# Tuning a nanobody against a Pseudomonas DUF1652 protein

The starting design is a 120-residue nanobody directed at a DUF1652 domain-containing protein from an unclassified Pseudomonas. All structures and binding changes described here are computational predictions, not experimental observations.

Target sequence: MFLSALELRNIVESSFLPKRCQCTLSPDLSMTVKVYSDRETDHLDLMVTGINAKHLNGCREINDLIAGLRSEMQHREANRPLHPDRKAL

Starting nanobody: QVQLQESGGGLVQPGGSLRLSCTASESDIVILEAGWYRQISGKERELVARIDIQEDKTDYSDSVKGRFTITRDNTKNTVYLQMNSLKRGDTAVYYCNARLLLPRGAEDIWGQGTQVTVSS

Predicted structure:
């Protein structure tokens, strides 16, 4: 691994600014990424668990992960979750 | 290469029950959503039940609400569809679908389908 756990978390978290992002990394290198809403306190725009960080060894792998997470966040925003809390007008 | 393996289909009488299973071939993959779709002969594929694994929330088509239940086994990469009170109109090929997180995006993958036939 080319990066410390702290360096990896900082890269991932800063990739979502200005949105608040919390990245946690377990000892077995399983990563969880939470991206919080700008507009609703304690609401998550994205939560992905079980990301295998063992292969996040370079800029390309990290950039590919970030692009995937951003794409999924955009997808969820455009399609809104199946949950009934969303108001459609 | 991730593949979905379905099982549990077959022939059953009206009012009977079946449980479908869908297992991903890789245990180390991020599954974002999973679900069941069906294709009734002569019709387009339609949603039956879907689970958002990240938020642990389910959605059902109106035609199966109260009769079908989607569940997930957290210790296996397996999703189940419990089908109770089966009707002749439930006869279809049932397909598993999973949305996976991949580099630079997410993709849906499909199982090959399993036949469910409700007939006396």

Residues are numbered sequentially along each chain, not by an antibody scheme.

All three binding loops meet the target. In CDR1, D28 hydrogen-bonds to target N52, V30 rests against target I51, and L32 lies between target V48 on a strand and E72 on a helix. Binder E33, along with D52 and E55 of CDR2, forms salt bridges with target R76, while binder Q54 touches target M47 and V48. CDR3 follows the helical surface: R99 meets target E72 and H75, L101 covers target G68, and P103 and R104 reach target D64.

## Step 1: Q to V at position 54

Up, down, or flat: binding after this CDR2 substitution?

Prediction: Down, by a lot. Binder Q54 lies against target M47 and V48, whereas valine touches R76 instead. The nanobody repositions, and its R104 loses hold of target D64. A short, branched side chain seems a poor fit beside this strand.

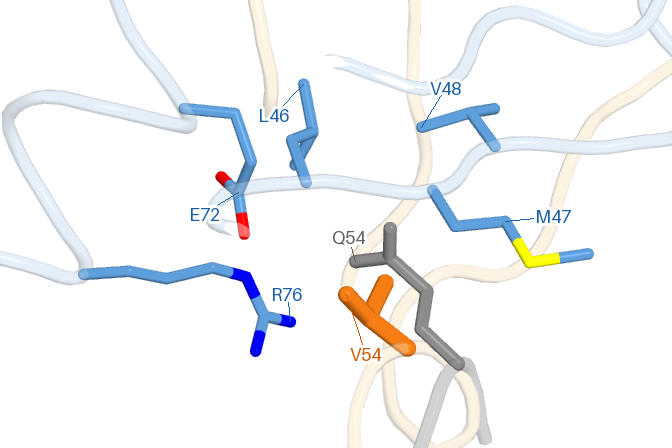
Q to V at position 54 near target M47, V48 and R76, with the old side chain gray, the new one orange and target residues blue. The close-ups each come from a single predicted structure, whose polar contacts are dashed; the text counts only contacts that most of the models share.

## Step 2: D to E at position 59, R to P at position 99, L to E at position 101

Is this variant a poorer binder than the best design so far?

Prediction: Yes, far poorer, with no reliable placement on the target. Binder D59 has no lasting contact to lose, but proline removes R99's salt bridge to target E72, and glutamate puts charge where L101 covers target G68. Either could hurt; the step cannot separate the three substitutions.

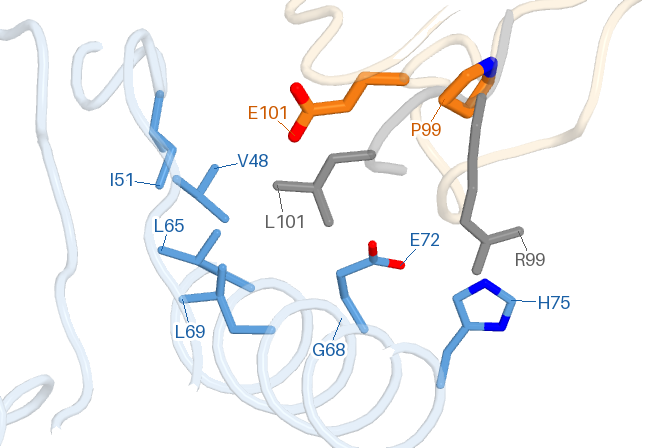
R to P at position 99 and L to E at position 101, laid onto the earlier design's pose near target G68, E72 and H75.

## Step 3: K to R at position 57

Does this CDR2 substitution leave the target bound more firmly?

Prediction: No, about as firmly. Neither side chain engages the target consistently, and the positive charge is preserved. Binder Q54 rearranges its contacts with no net benefit, so K57 stays.

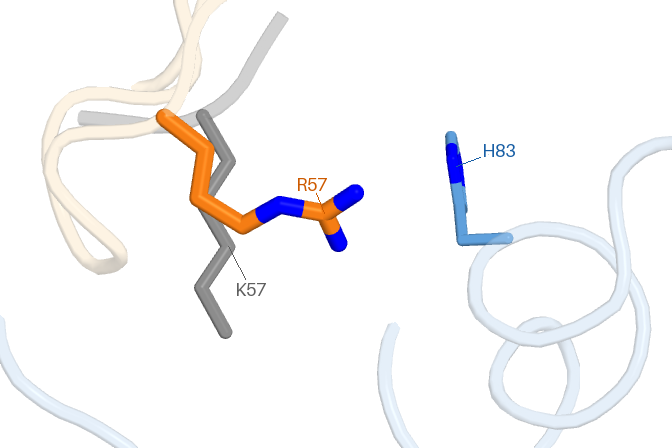
K to R at position 57, with target H83.

## Step 4: I to P at position 53

Would this variant be a stronger or a weaker candidate for binding?

Prediction: Stronger, it seems, and it becomes the best design so far. Binder I53 has no regular contact, and proline only grazes target M47. However, the nanobody resettles, and its Q54 leaves target V48 to lie against L46 and hydrogen-bond to the backbone of D45 and M47. Proline restricts backbone motion, so it may hold CDR2 in a shape that suits this strand.

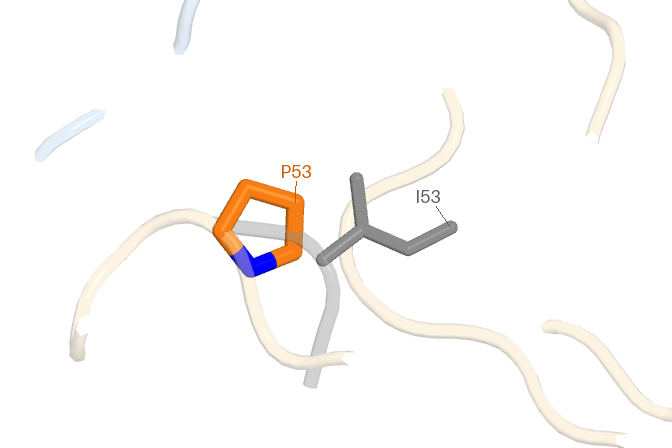
I to P at position 53, with no target residue close enough to draw.

## Step 5: E to V at position 33, Q to V at position 54, K to R at position 57

Does binding go up, go down or stay flat with these substitutions?

Prediction: Sharply down, and the complex becomes uncertain. In the best design so far, binder E33 pairs with target R76, Q54 hydrogen-bonds to the strand and R76, and K57 touches target P84. Step 1 makes V54 the leading suspect, though it is not isolated here.

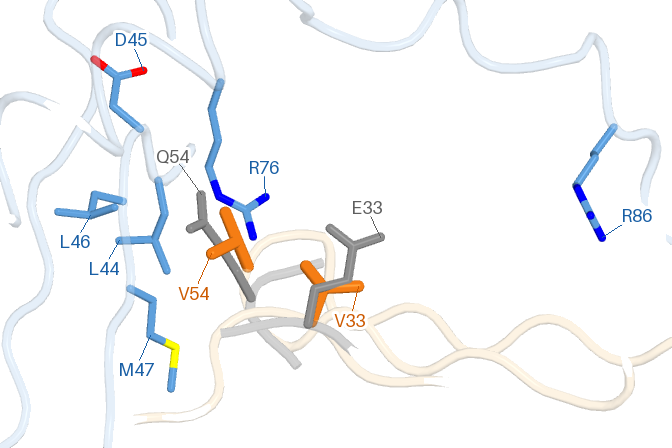
E to V at position 33 and Q to V at position 54, near target D45, M47 and R76.

## Step 6: R to Q at position 99

Does this CDR3 substitution make a poorer binder?

Prediction: Yes, much poorer, and no dependable binding arrangement emerges. Binder R99 lies along target E72 and H75 and forms a salt bridge with E72. Shorter, neutral glutamine cannot form that bridge, which suggests arginine's charged tip matters here.

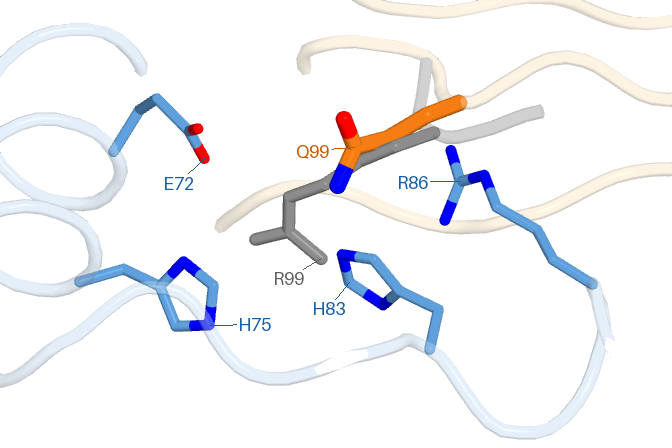
R to Q at position 99, near target E72 and H75.

## Step 7: Q to L at position 54

Is the target held more firmly with leucine here?

Prediction: No, far less firmly, with the nanobody's position unresolved. Leucine is close to glutamine in size, but its side chain cannot hydrogen-bond to the target's D45 and M47 backbone or to R76. Bulk alone apparently does not suffice.

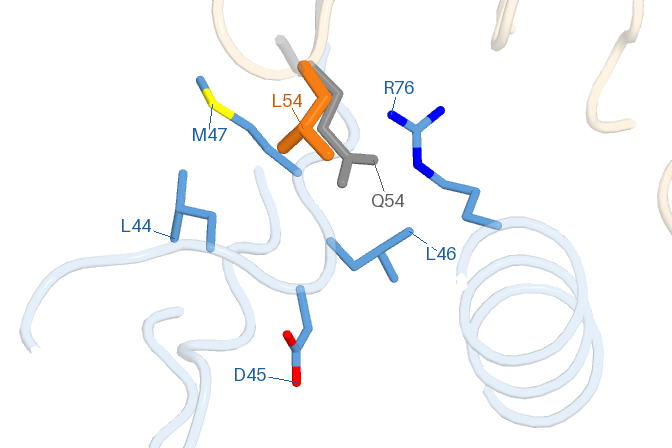
Q to L at position 54, near target D45, L46, M47 and R76.

## Step 8: L to R at position 101, R to K at position 104, G to L at position 105

Do these CDR3 substitutions give a stronger or a weaker candidate?

Prediction: Much weaker, it seems, with no convincing fit. Beforehand, binder L101 covers target G68, R104 engages target D64 and A67, and G105 brushes target G68 and S71. Added charge at 101, a different charged tip at 104 or lost flexibility at 105 could each contribute.

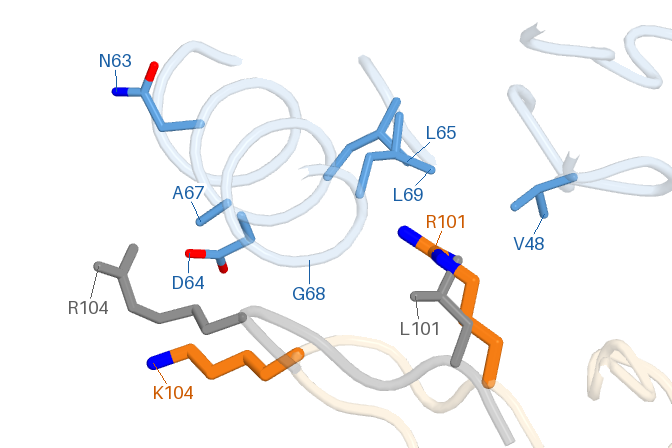
L to R at position 101 and R to K at position 104, near target D64, A67 and G68.

## Step 9: L to R at position 32

Up, down, or flat: binding after this CDR1 substitution?

Prediction: Far down. Arginine keeps leucine's contacts with target V48 and E72, adding a salt bridge to E72 and a hydrogen bond to the M47 backbone. But it brings positive charge close to target R76, and binder P103 and R104 each lose a contact. Repulsion or crowding may outweigh the new bonds.

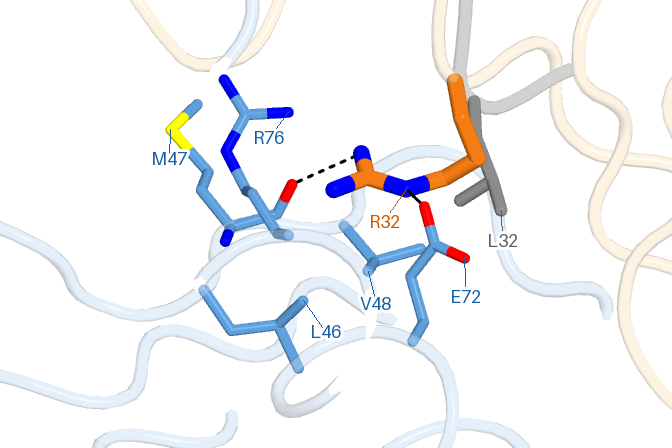
L to R at position 32, near target M47, V48, E72 and R76.

## Step 10: Q to P at position 54

Is this variant a poorer binder than the best design so far?

Prediction: Yes, considerably poorer. Proline touches target M47 and T49 but makes none of glutamine's hydrogen bonds. The nanobody moves, and CDR3 loses contacts with target D64. Proline's usefulness at binder position 53 does not extend to its neighbor.

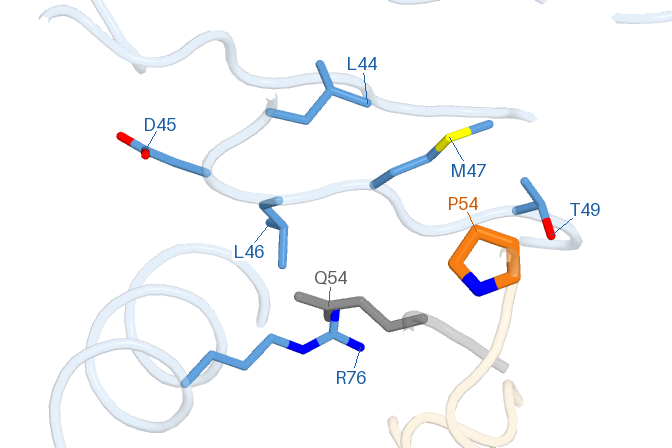
Q to P at position 54, near target M47, T49 and R76.

## Step 11: E to M at position 33, D to F at position 59, P to A at position 103

Do these substitutions tighten the hold on the target?

Prediction: No, they loosen it greatly. Binder M33 only skims target R76, ending the salt bridge, and A103 has less contact with target D64 than proline. Binder F59 gains a contact with target D85. The nanobody shifts, losing hydrogen bonds from its R72 to target T49 and its R104 to target D64. No single substitution can be blamed.

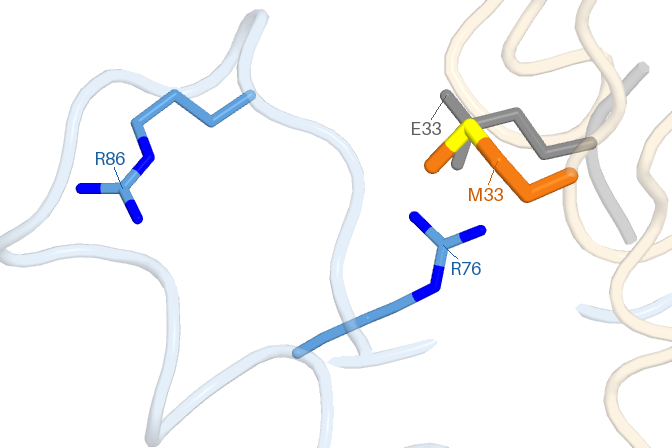
E to M at position 33, near target R76 and R86.

## Step 12: L to Y at position 32

Would tyrosine make a stronger or a weaker candidate?

Prediction: Far weaker, it seems, and the binding geometry is left in doubt. Binder L32 fits between target V48 and E72, where a broad aromatic ring may lack room. Both larger, more polar replacements fare badly.

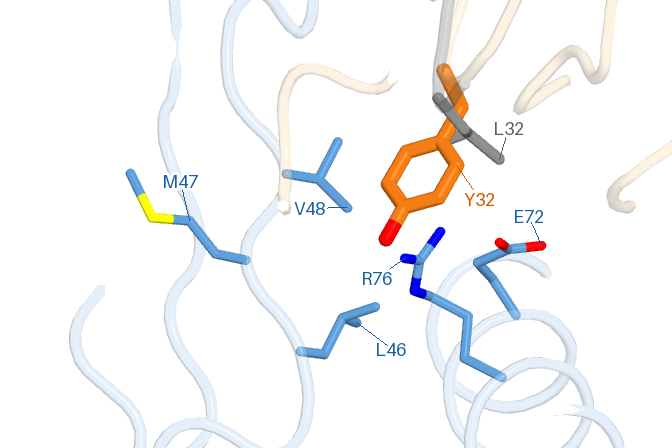
L to Y at position 32, near target V48 and E72.

## Step 13: R to N at position 99

Which way does binding go with asparagine: up, down or flat?

Prediction: Steeply down. Asparagine keeps neither of arginine's partners, target E72 and H75, probably lacking both reach and charge. As the nanobody repositions, its L101 picks up target L69, but its E33 parts from target R76 and its R104 loses contacts with target D64.

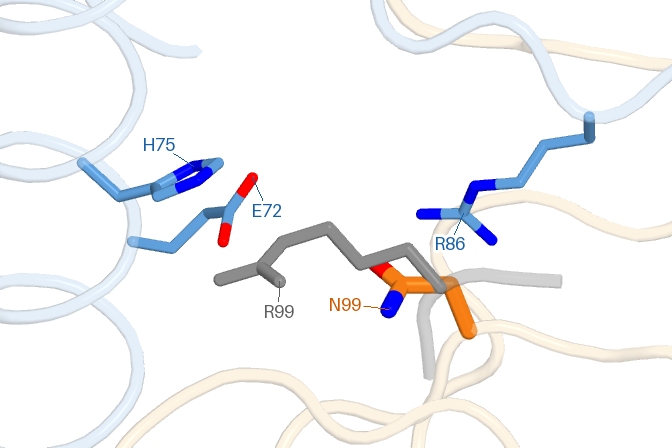
R to N at position 99, near target E72 and H75.

## Step 14: Q to R at position 54

Does arginine here make a poorer binder?

Prediction: Yes, far poorer, with no trustworthy docked structure. Arginine can donate hydrogen bonds, but it is longer than glutamine and would put positive charge beside target R76. Taken together, the replacements suggest this site needs glutamine's shape and neutral amide.

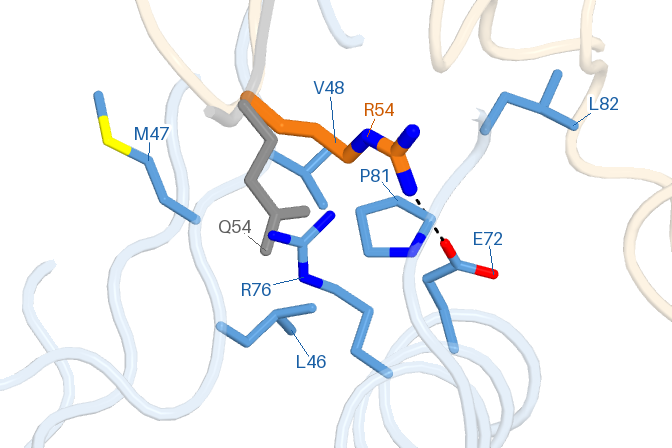
Q to R at position 54, near target L46, M47 and R76.

## Step 15: E to A at position 33

Is the target bound more firmly after this CDR1 substitution?

Prediction: No, about as firmly, so the best design so far keeps E33. Alanine gives up the salt bridge and makes only faint contact with target R76, while binder L101 gains target L69. The bridge appears dispensable, perhaps because binder D52 and E55 also pair with R76.

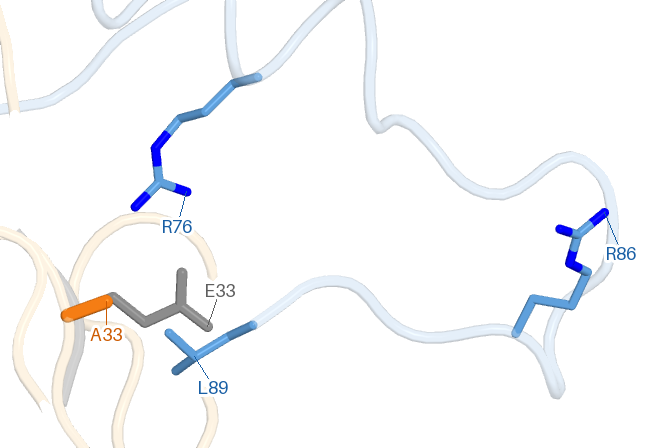
E to A at position 33, near target R76 and R86.

## Step 16: E to V at position 33, L to T at position 102, A to V at position 106

Is this combination a stronger or a weaker candidate?

Prediction: Stronger, it seems, and all three substitutions carry forward. Binder V33 merely brushes target R76, and T102 loses leucine's light touch on target G68. Where binder A106 grazes target E72, V106 settles against G68, whose lack of a side chain leaves room for a nonpolar group.

The nanobody shifts, and its V30 gains target V48. Binder R72, R99 and P103 each lose a contact, and R99 sits near the like charge of target R76. Better nonpolar packing may explain the gain, but no substitution earns the credit alone.

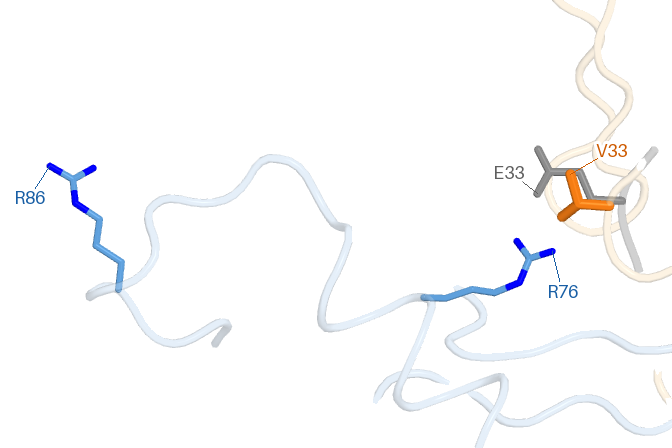
E to V at position 33, near target R76 and R86.

## Step 17: R to K at position 99

Up, down, or flat: binding with lysine here?

Prediction: Down, substantially. Lysine keeps the salt bridge to target E72 and hydrogen-bonds to H75, but no longer lies against H75 as arginine does. Charge alone seems insufficient; arginine's flat tip may suit the histidine ring.

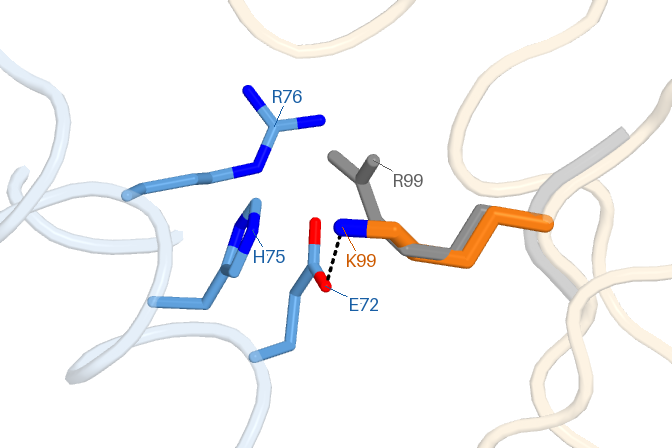
R to K at position 99, near target E72, H75 and R76.

## Step 18: G to S at position 105

Is this variant a poorer binder than the best design so far?

Prediction: No, it is a better binder, and serine is kept. Neither residue holds a contact with the target. Binder R99 regains close packing with target E72, while Q54 loses its hydrogen bond to target D45. Serine might steady CDR3, but the contacts do not clearly explain the gain.

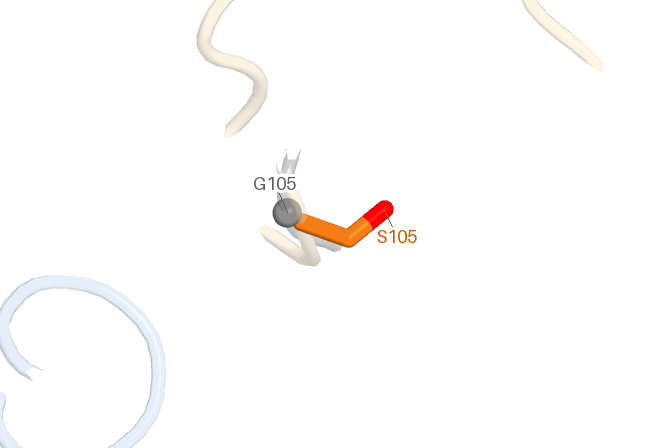
G to S at position 105, with no target residue close enough to draw.

## The final design

The best design overall comes from step 18 and combines V33, P53, T102, S105 and V106. It is predicted to bind far better than the start, with a confidently modelled interface.

Final nanobody: QVQLQESGGGLVQPGGSLRLSCTASESDIVILVAGWYRQISGKERELVARIDPQEDKTDYSDSVKGRFTITRDNTKNTVYLQMNSLKRGDTAVYYCNARLLTPRSVEDIWGQGTQVTVSS

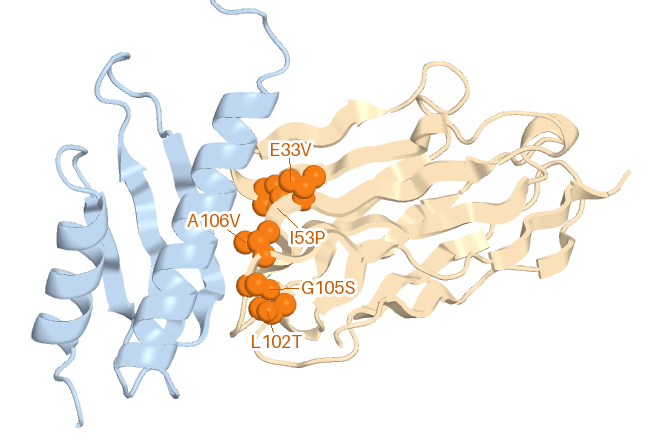
The final complex, with the target pale blue, the binder pale orange and side chains that differ from the start as orange spheres.

## What this target wants from a binder

The predictions favor three anchors: glutamine at binder position 54, hydrogen-bonding to the target's M47 backbone and R76; arginine at 99, pairing with target E72 and lying against H75; and leucine at 32, between target V48 and E72. Every replacement tried at these positions is strongly disfavored, even lysine for arginine.

Around them, the favored design places nonpolar V30, L101 and V106 over target V48, I51 and G68, hydrogen-bonds D28 to target N52, and meets target R76 with acidic D52 and E55. A third acid at binder position 33 appears unnecessary, and the original contacts with target D64 drop out of the final interface.

The predictions argue against adding positive charge beside target R76 through binder position 32 or 54, or crowding position 32. They favor keeping the anchors and adjusting nearby loop residues, such as P53 and S105, which help while making little or no contact themselves.